# A nanobody against an isochorismatase-like protein

Our target is an isochorismatase-like domain-containing protein: MSQSGKAFRELTGQKPSTATTSDSTLIIVDAQNEYAEGALKVTNAAETREATAGLLERYRAAKGRVVHVTHSVPEGTPVFTPGTRLAEEFDELKPKDGEKVVQKIHPSAFADTVLHDYLRGSGGQKIVLAGYMAHVCVSTTARDGARLGYDVLIAEDCVGDRDIPGASGAEVTKMVMHELADFFATVVKSTDIK

Our starting binder is this nanobody: EVQLVESGGGLVQPGGSLRLSCAASGRTSSLSSMAWYRQAPGKGRELVAGILWGVLPFYADSVKGRFTISRDNAKNTLYLQMNSLRPEDTAVYYCAALGVDTDSPDPGQRSIYNYWGQGTLVTVSS

Backbone model:
């Protein structure tokens, strides 16, 4: 495919980053059943949750660092409804002992959470993002992570979105990956993380 | 701390209208979603309407089309416009907000809080 421009990071001489399961923290953002079966169902939930499960398994096998982020909403809210299946994480992605759980009430996983303090305490500078939605919680988290000085990577096959007015979920995801790769993050396939 | 103060309740005839207000003060920057709940005598509290992340309104089925929620960000005030009121809308209406306690003495934990107002009574009766 023809591409006519260079990324801003390329123009300033910054090279794409890499990550392994040993030198990074996997952060799974809002992998909750709302996105598979609720009002906010994303178009590629099956593919992305399978890819995320594979990535998570590799981090676990390597005893790598994993953070699970969940979004919390008021009681009775028709999305992520507390106390229902919609608020629960995908069964295959639920936390195990020793993995960090962070609840958030803003789109960014860093906003008013312990995530930044936790990551600083664990010594990791690299973070790998997976989860939903690409243009909301993943994007805001990636941009905040960059501002806070993290080496941010995004496993693009582990990220998805829903159809919105004017664009399909695939188009939204693709454009968000382009925007983030231009300035804020390195975009990779989950299989590139060894 | 966050304080929520409701106003605008009162007695109204069926088919009438009321506008409820909820003024938020204090450390309101840590708030995300705000909502109205109601509790009729002898019943549990139920969601009426809310604004998720300050932008996305949502409504209980029983009030859709009759109630409109809105927020004035400059005044940190949540509104509930209630039209076509029915006797079954009679309840104490509570404003609630989801926020974070940033003053916790435990640095490894930050609690998610539901902040609540004192309530304002709405009576729909002839």
């Amino acid at each position: 495919m023809s591409q006519s421009g260079k990324a801003f990071r390329e123009l300033t001489g910054q090279k794409p980053s890499t990550a392994t399961t040993s030198d990074s923290t996997l952060i799974i953002v809002d992998a909750q059943n709302e996105y598979a079966e609720g009002a906010l169902k994303v178009t590629n939930a099956a593919e992305t949750r399978e890819a995320t499960a594979g990535l998570l398994e590799r981090y676990r096998a390597a005893k790598g660092r994993v953070v699970h982020v969940t979004h919390s909403v008021p009681e009775g809210t028709p999305v992520f409804t507390p106390g229902t299946r919609l608020a629960e994480e995908f069964d295959e992605l639920k936390p195990k002992d020793g993995e960090k759980v962070v609840q958030k009430i803003h789109p960014s996983a860093f906003a008013d959470t312990v995530l930044h303090d936790y990551l600083r305490g664990s010594g990791g500078q690299k973070i790998v993002l997976a989860g939903y939605m690409a243009h909301v919680c993943v994007s805001t988290t990636a941009r905040d992570g960059a501002r806070l000085g993290y080496d941010v990577l995004i496993a693009e096959d582990c990220v998805g979105d829903r159809d919105i007015p004017g664009a399909s979920g695939a188009e939204v995801t693709k454009m968000v990956m382009h925007e983030l790769a231009d300035f804020f993050a390195t975009v990779v396939k989950s299989t590139d993380i060894k | 701390e966050v304080q929520l103060v409701e106003s605008g309740g009162g007695l109204v005839q069926p088919g009438g209208s009321l506008r409820l207000s909820c003024a938020a003060s204090g450390r309101t920057s840590s708030l995300s979603s705000m909502a109205w709940y109601r509790q009729a005598p002898g019943k549990g509290r139920e969601l009426v309407a809310g604004i998720l992340w300050g932008v996305l309104p949502f409504y209980a089925d029983s009030v859709k089309g009759r109630f409109t929620i809105s927020r004035d960000n400059a005044k940190n005030t949540l509104y509930l416009q209630m039209n076509s009121l029915r006797p079954e809308d009679t309840a104490v209406y509570y404003c609630a907000a989801l926020g974070v306690d940033t003053d916790s003495p435990d640095p490894g934990q930050r609690s998610i809080y539901n902040y609540w107002g004192q309530g304002t009574l709405v009576t729909v009766s002839s």

The site is mostly loops, centered on target residues His71 to Pro78 and Gln103 to Pro107, with Asp112 to Val114 alongside. All three of the nanobody's binding loops, the CDRs, reach it, as does some framework. Numbering runs sequentially along each chain.

Every structure and effect we will discuss comes from computation, and none has been checked at the bench. We compare each mutant with the template, meaning the best design so far.

## CDR3 and the neighboring loops

We begin with two CDR3 replacements, R110M and I112P, which together are expected to enhance affinity. Binder Arg110 rests on target Val114, whereas methionine lies against target Asp112 and Thr113. The proline keeps isoleucine's contacts with target Gln103 and Ile105 and adds Ser72. Elsewhere, binder Ser30 gains a backbone hydrogen bond to target His106, and binder Leu52 reaches target Pro74. We cannot divide the credit, and both replacements enter the template.

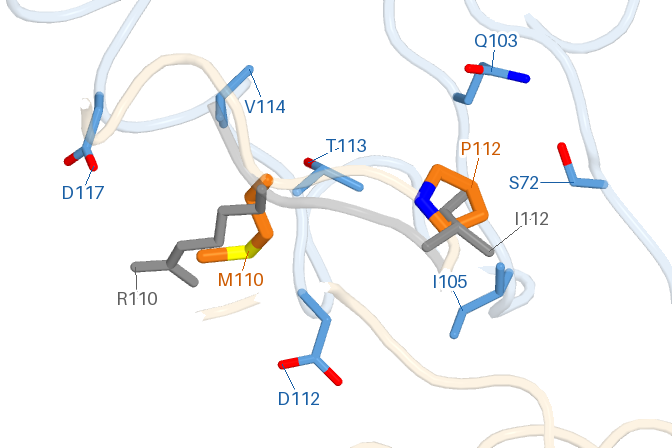
R110M and I112P near target Ser72, Gln103, Ile105 and Asp112 to Val114, with old side chains gray, new ones orange and target residues blue. In every panel, a dashed line is a polar contact in that particular model; the description keeps to bonds found in a majority of the models.

In CDR1, S30G is predicted to be tolerated, with no real change. The bond to target His106 uses the binder's backbone, which glycine also supplies. The template keeps serine.

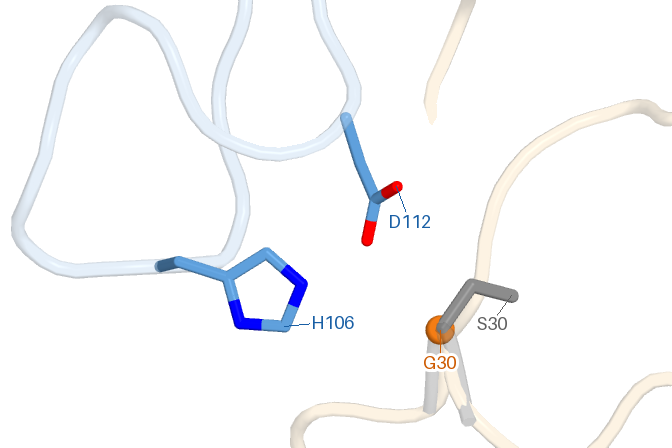
S30G beside target His106 and Asp112.

Further along that loop, S33V is computed to be strongly unfavorable. Binder Ser33 sits against target Pro74, and with valine there the nanobody cannot be placed reliably. Perhaps a branched side chain crowds this spot.

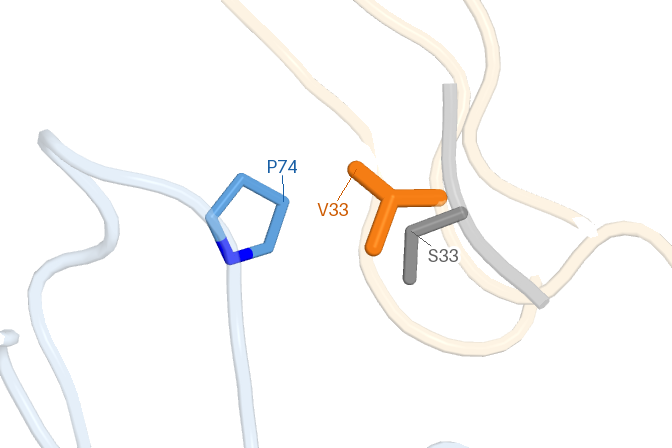
S33V beside target Pro74.

Pairing W53L in CDR2 with P112L is predicted to be severely damaging. Leucine cannot make the hydrogen bonds that binder Trp53 forms with target His71 and the Ile105 backbone. But no dependable binding arrangement emerges, and this mutant cannot tell us which replacement is responsible.

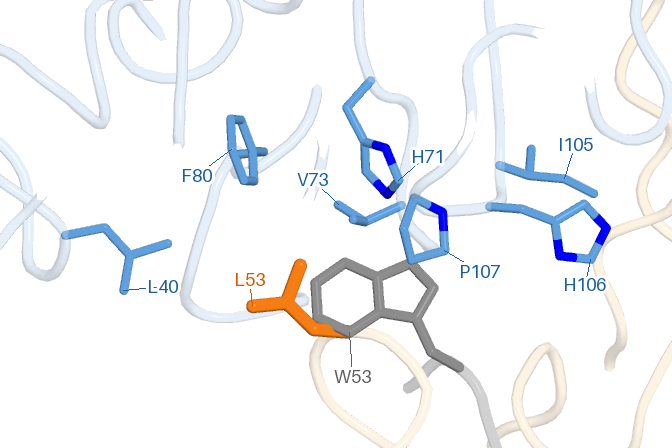
W53L laid onto the template's pose, near target His71, Val73 and Ile105 to Pro107.

P112V, on its own, is expected to reduce affinity sharply. Valine still touches target Ser72, Gln103 and Ile105, so the local contacts don't explain it. Binder Val100 gains target Asp112, while binder Ser30 loses its bond to target His106 and binder Leu52 leaves target Pro74. Proline restricts its own backbone, so it may hold CDR3 in a shape that suits the wider interface.

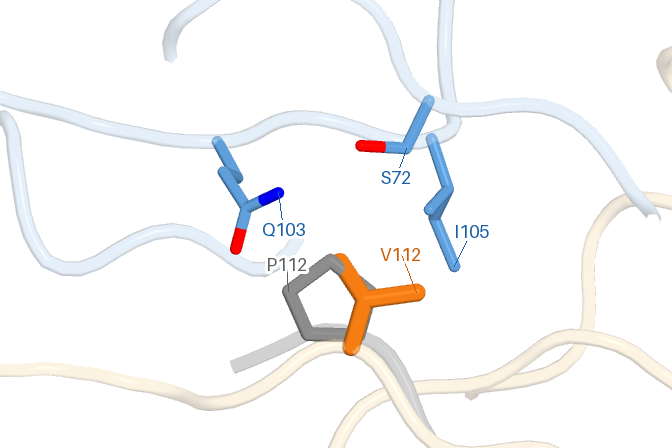
P112V with target Ser72, Gln103 and Ile105.

At the same position, P112T is computed to be highly unfavorable and gives no trustworthy complex. Threonine resembles valine in shape, adds a polar hydroxyl, and likewise lacks proline's restraining ring.

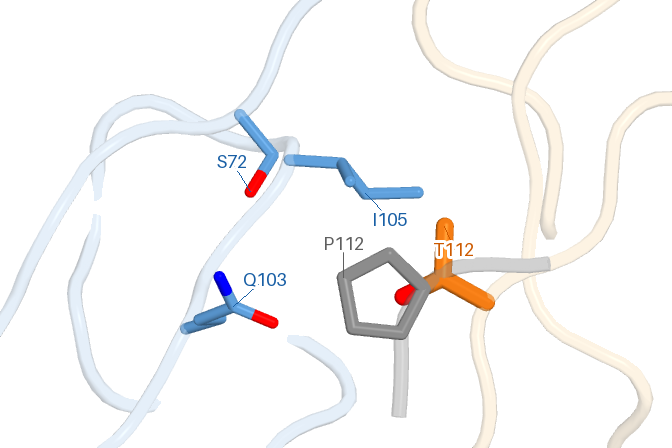
P112T with target Ser72, Gln103 and Ile105.

## Around target Pro74 and Ile105

Back in CDR1, S33M is predicted to be damaging. Methionine preserves the contact with target Pro74, but binder Leu52 loses both target Val73 and Pro74. As with valine, extra bulk may be hard to accommodate.

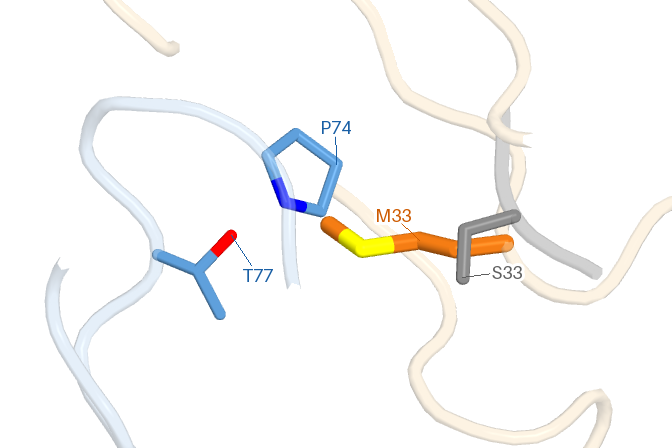
S33M near target Pro74 and Thr77.

At the start of CDR3, L98N is expected to reduce affinity. Binder Leu98 covers target Val73, Pro74 and Ile105, while asparagine reaches only Pro74. Binder Ser33 and Leu52 lose contacts too, and a new salt bridge from binder Arg27 to target Asp112 does not compensate. A polar amide probably suits this hydrophobic patch poorly.

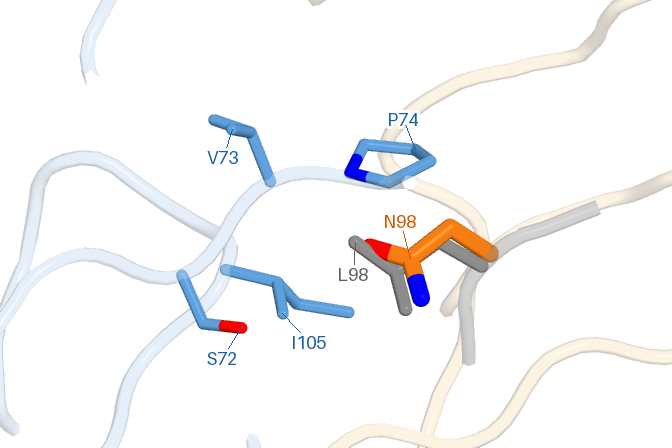
L98N among target Ser72, Val73, Pro74 and Ile105.

The next mutant combines V100D with P112F and is computed to be very unfavorable, with no reliable placement. Binder Val100 only grazes target Ile105 and Asp112. An aspartate there might repel the latter, but losing the binder's proline could be reason enough.

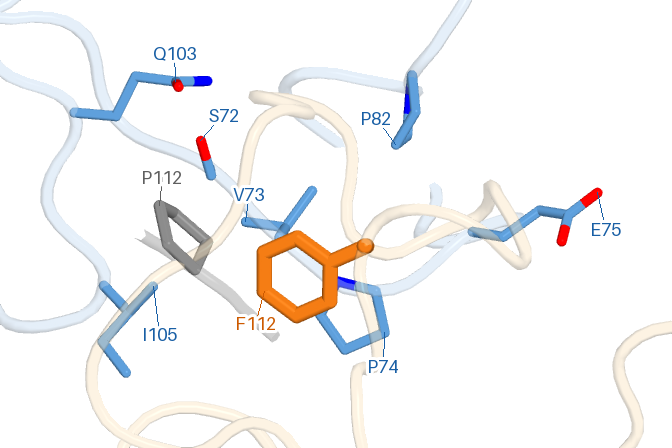
P112F laid onto the template's pose, near target Ser72 to Glu75, Gln103 and Ile105.

Now take P112L alone, which is predicted to be severely damaging. Again there is no dependable complex, so a hydrophobic side chain apparently cannot stand in for proline. This replacement could account for the earlier pairing with W53L, leaving the cost of W53L unknown.

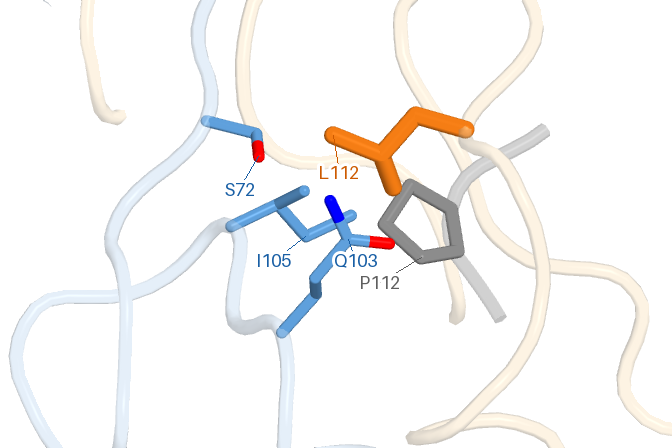
P112L with target Ser72, Gln103 and Ile105.

Near the end of CDR3, N114M is predicted to be advantageous. Binder Asn114 has no consistent partner, whereas methionine settles against target Pro74, although binder Leu52 gives up its own contact there. A flexible, nonpolar side chain plausibly covers the proline ring well. This mutant becomes the template.

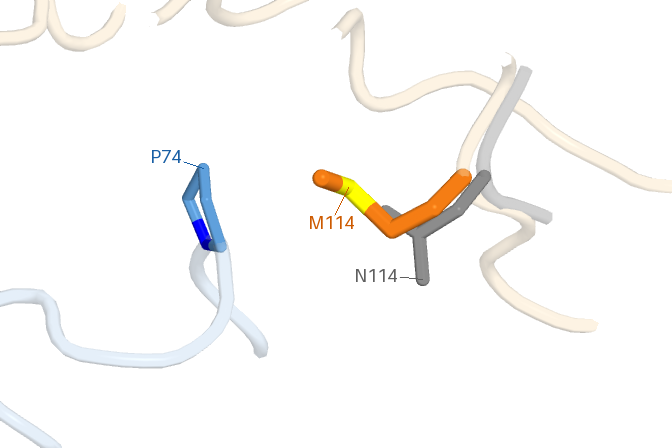
N114M beside target Pro74.

## Around target His106 and Asp112

The CDR1 replacement L31D is computed to be roughly neutral. Leucine only brushes target His106, while aspartate hydrogen-bonds to it, and binder Arg27 and Val100 both engage target Asp112. In exchange, binder Ser30 loses its bond to target His106, and binder Ser32 loses its bond and packing with target Ile105. Gains and losses seem to cancel, and leucine stays.

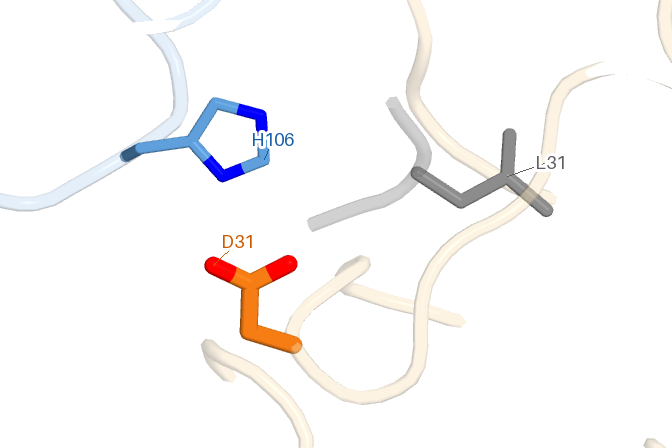
L31D beside target His106, with the old binder laid onto the new pose.

V100F is predicted to be tolerated, without a clear gain. The larger ring extends valine's contact with target Ile105 to Gln103 and Asp112. Binder Ser30 and Leu52 also gain contacts, but binder Phe58 leaves target Thr77 and binder Met110 leaves target Asp112. This looks like another even trade, and the template retains valine.

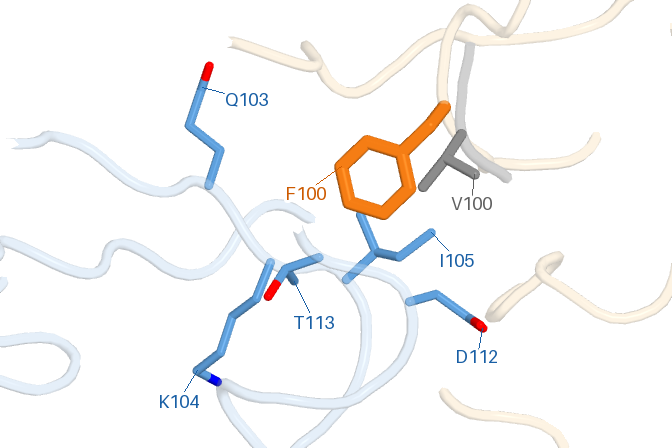
V100F near target Gln103 to Ile105, Asp112 and Thr113.

## CDR2 and the edges of the site

Together, S33W and W53M are expected to reduce affinity greatly. The new tryptophan spreads over target Val73, Pro74 and Thr77, while binder Leu52 loses that threonine. Methionine touches target Pro107 instead of bonding to and lying against target His71. Crowding at binder position 33, the loss of binder Trp53, or both could be responsible.

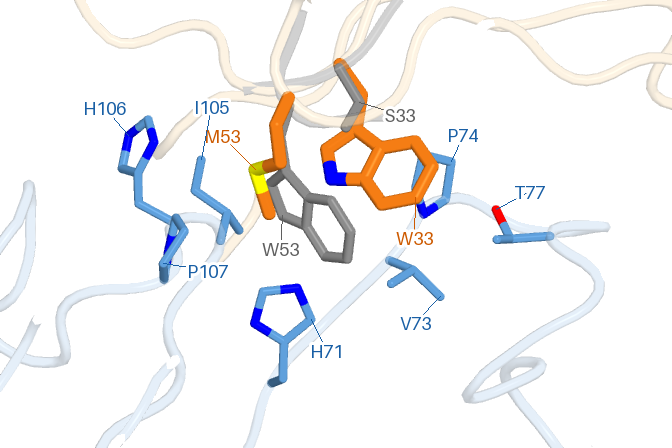
S33W and W53M near target His71, Val73, Pro74, Thr77 and Pro107.

In CDR3, G108A is expected to leave affinity about the same. Glycine skims target Lys100 and Val114, and with alanine the binder backbone hydrogen-bonds to that lysine. Such a peripheral bond may offer little over bonding to water. Glycine remains.

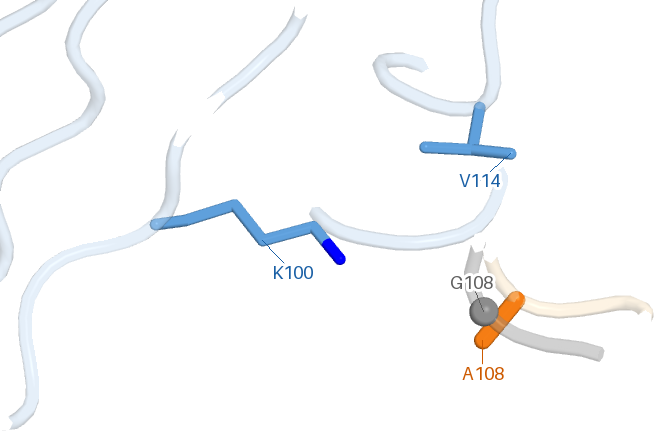
G108A near target Lys100 and Val114.

The pair S30Y and L52T is computed to be unfavorable. Tyrosine leans on target Asp112, but the backbone bond to target His106 disappears. Where leucine covers target Val73 and Thr77, the shorter threonine scarcely reaches the latter. Either loss could matter.

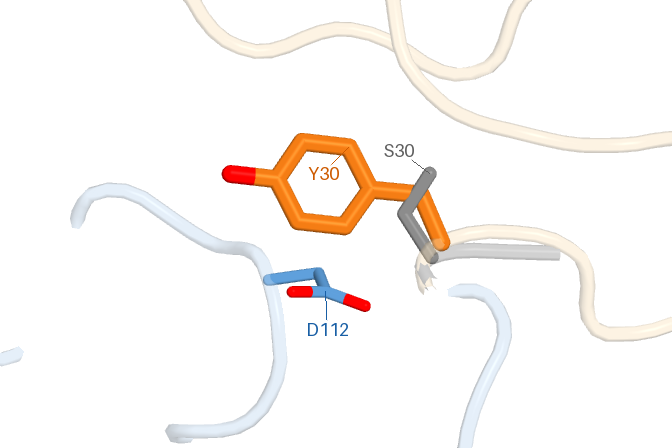
S30Y beside target Asp112.

In CDR2, F58I is expected to enhance affinity. Phenylalanine lies against target Thr77 and Pro78, which isoleucine touches only lightly, while binder Leu52 regains target Pro74. The smaller side chain may let CDR2 settle more comfortably, though the contacts don't establish that. The replacement is kept.

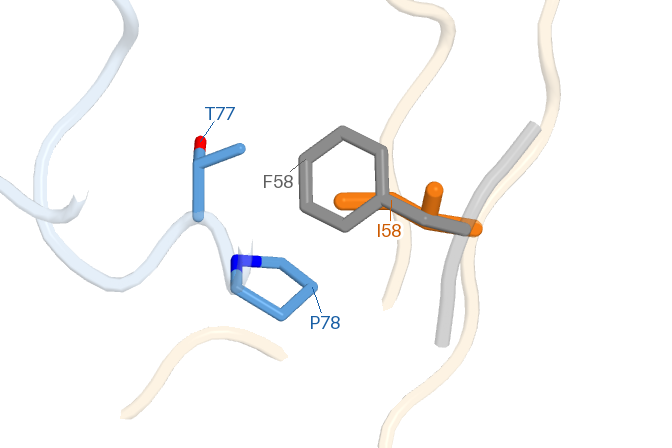
F58I beside target Thr77 and Pro78.

## The whole interface

The best design overall carries F58I, R110M, I112P and N114M, and is predicted to be far more favorable than the start.

Here is its sequence: EVQLVESGGGLVQPGGSLRLSCAASGRTSSLSSMAWYRQAPGKGRELVAGILWGVLPIYADSVKGRFTISRDNAKNTLYLQMNSLRPEDTAVYYCAALGVDTDSPDPGQMSPYMYWGQGTLVTVSS

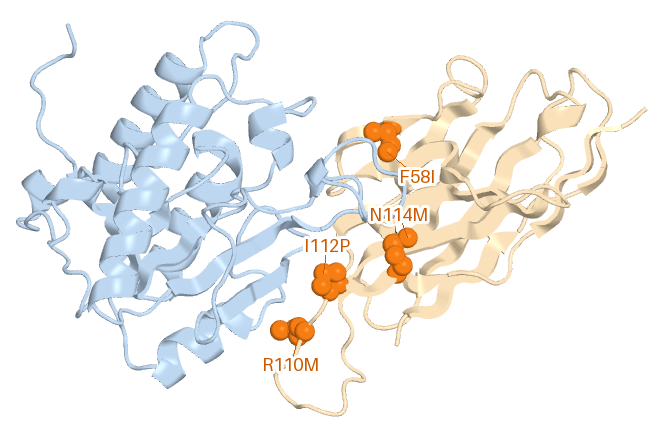
The final complex, with the target pale blue, the binder pale orange and side chains that differ from the start as orange spheres.

So what does this target want? The predictions favor nonpolar cover for target Pro74 and Ile105, with binder Leu98 touching both and binder Met114 adding to the former. Their clearest preference is proline at binder position 112, where valine, threonine and leucine are all computed to be highly unfavorable. They also favor isoleucine over phenylalanine at binder position 58, while Met110 is supported only in combination with Pro112.

Hydrogen bonds surround this patch, from binder Ser30, Ser32, Tyr37 and Trp53 to target His106, Ile105, Glu75 and His71, respectively. Keeping binder Trp53 and its neighbor Leu52 looks prudent, although neither is replaced alone.

On the binder, the predictions argue against enlarging Ser33, putting a polar side chain at 98, or giving up Pro112. Added contacts at positions 31, 100 and 108 bring no clear predicted benefit, so weigh each new contact against what happens across the rest of the interface.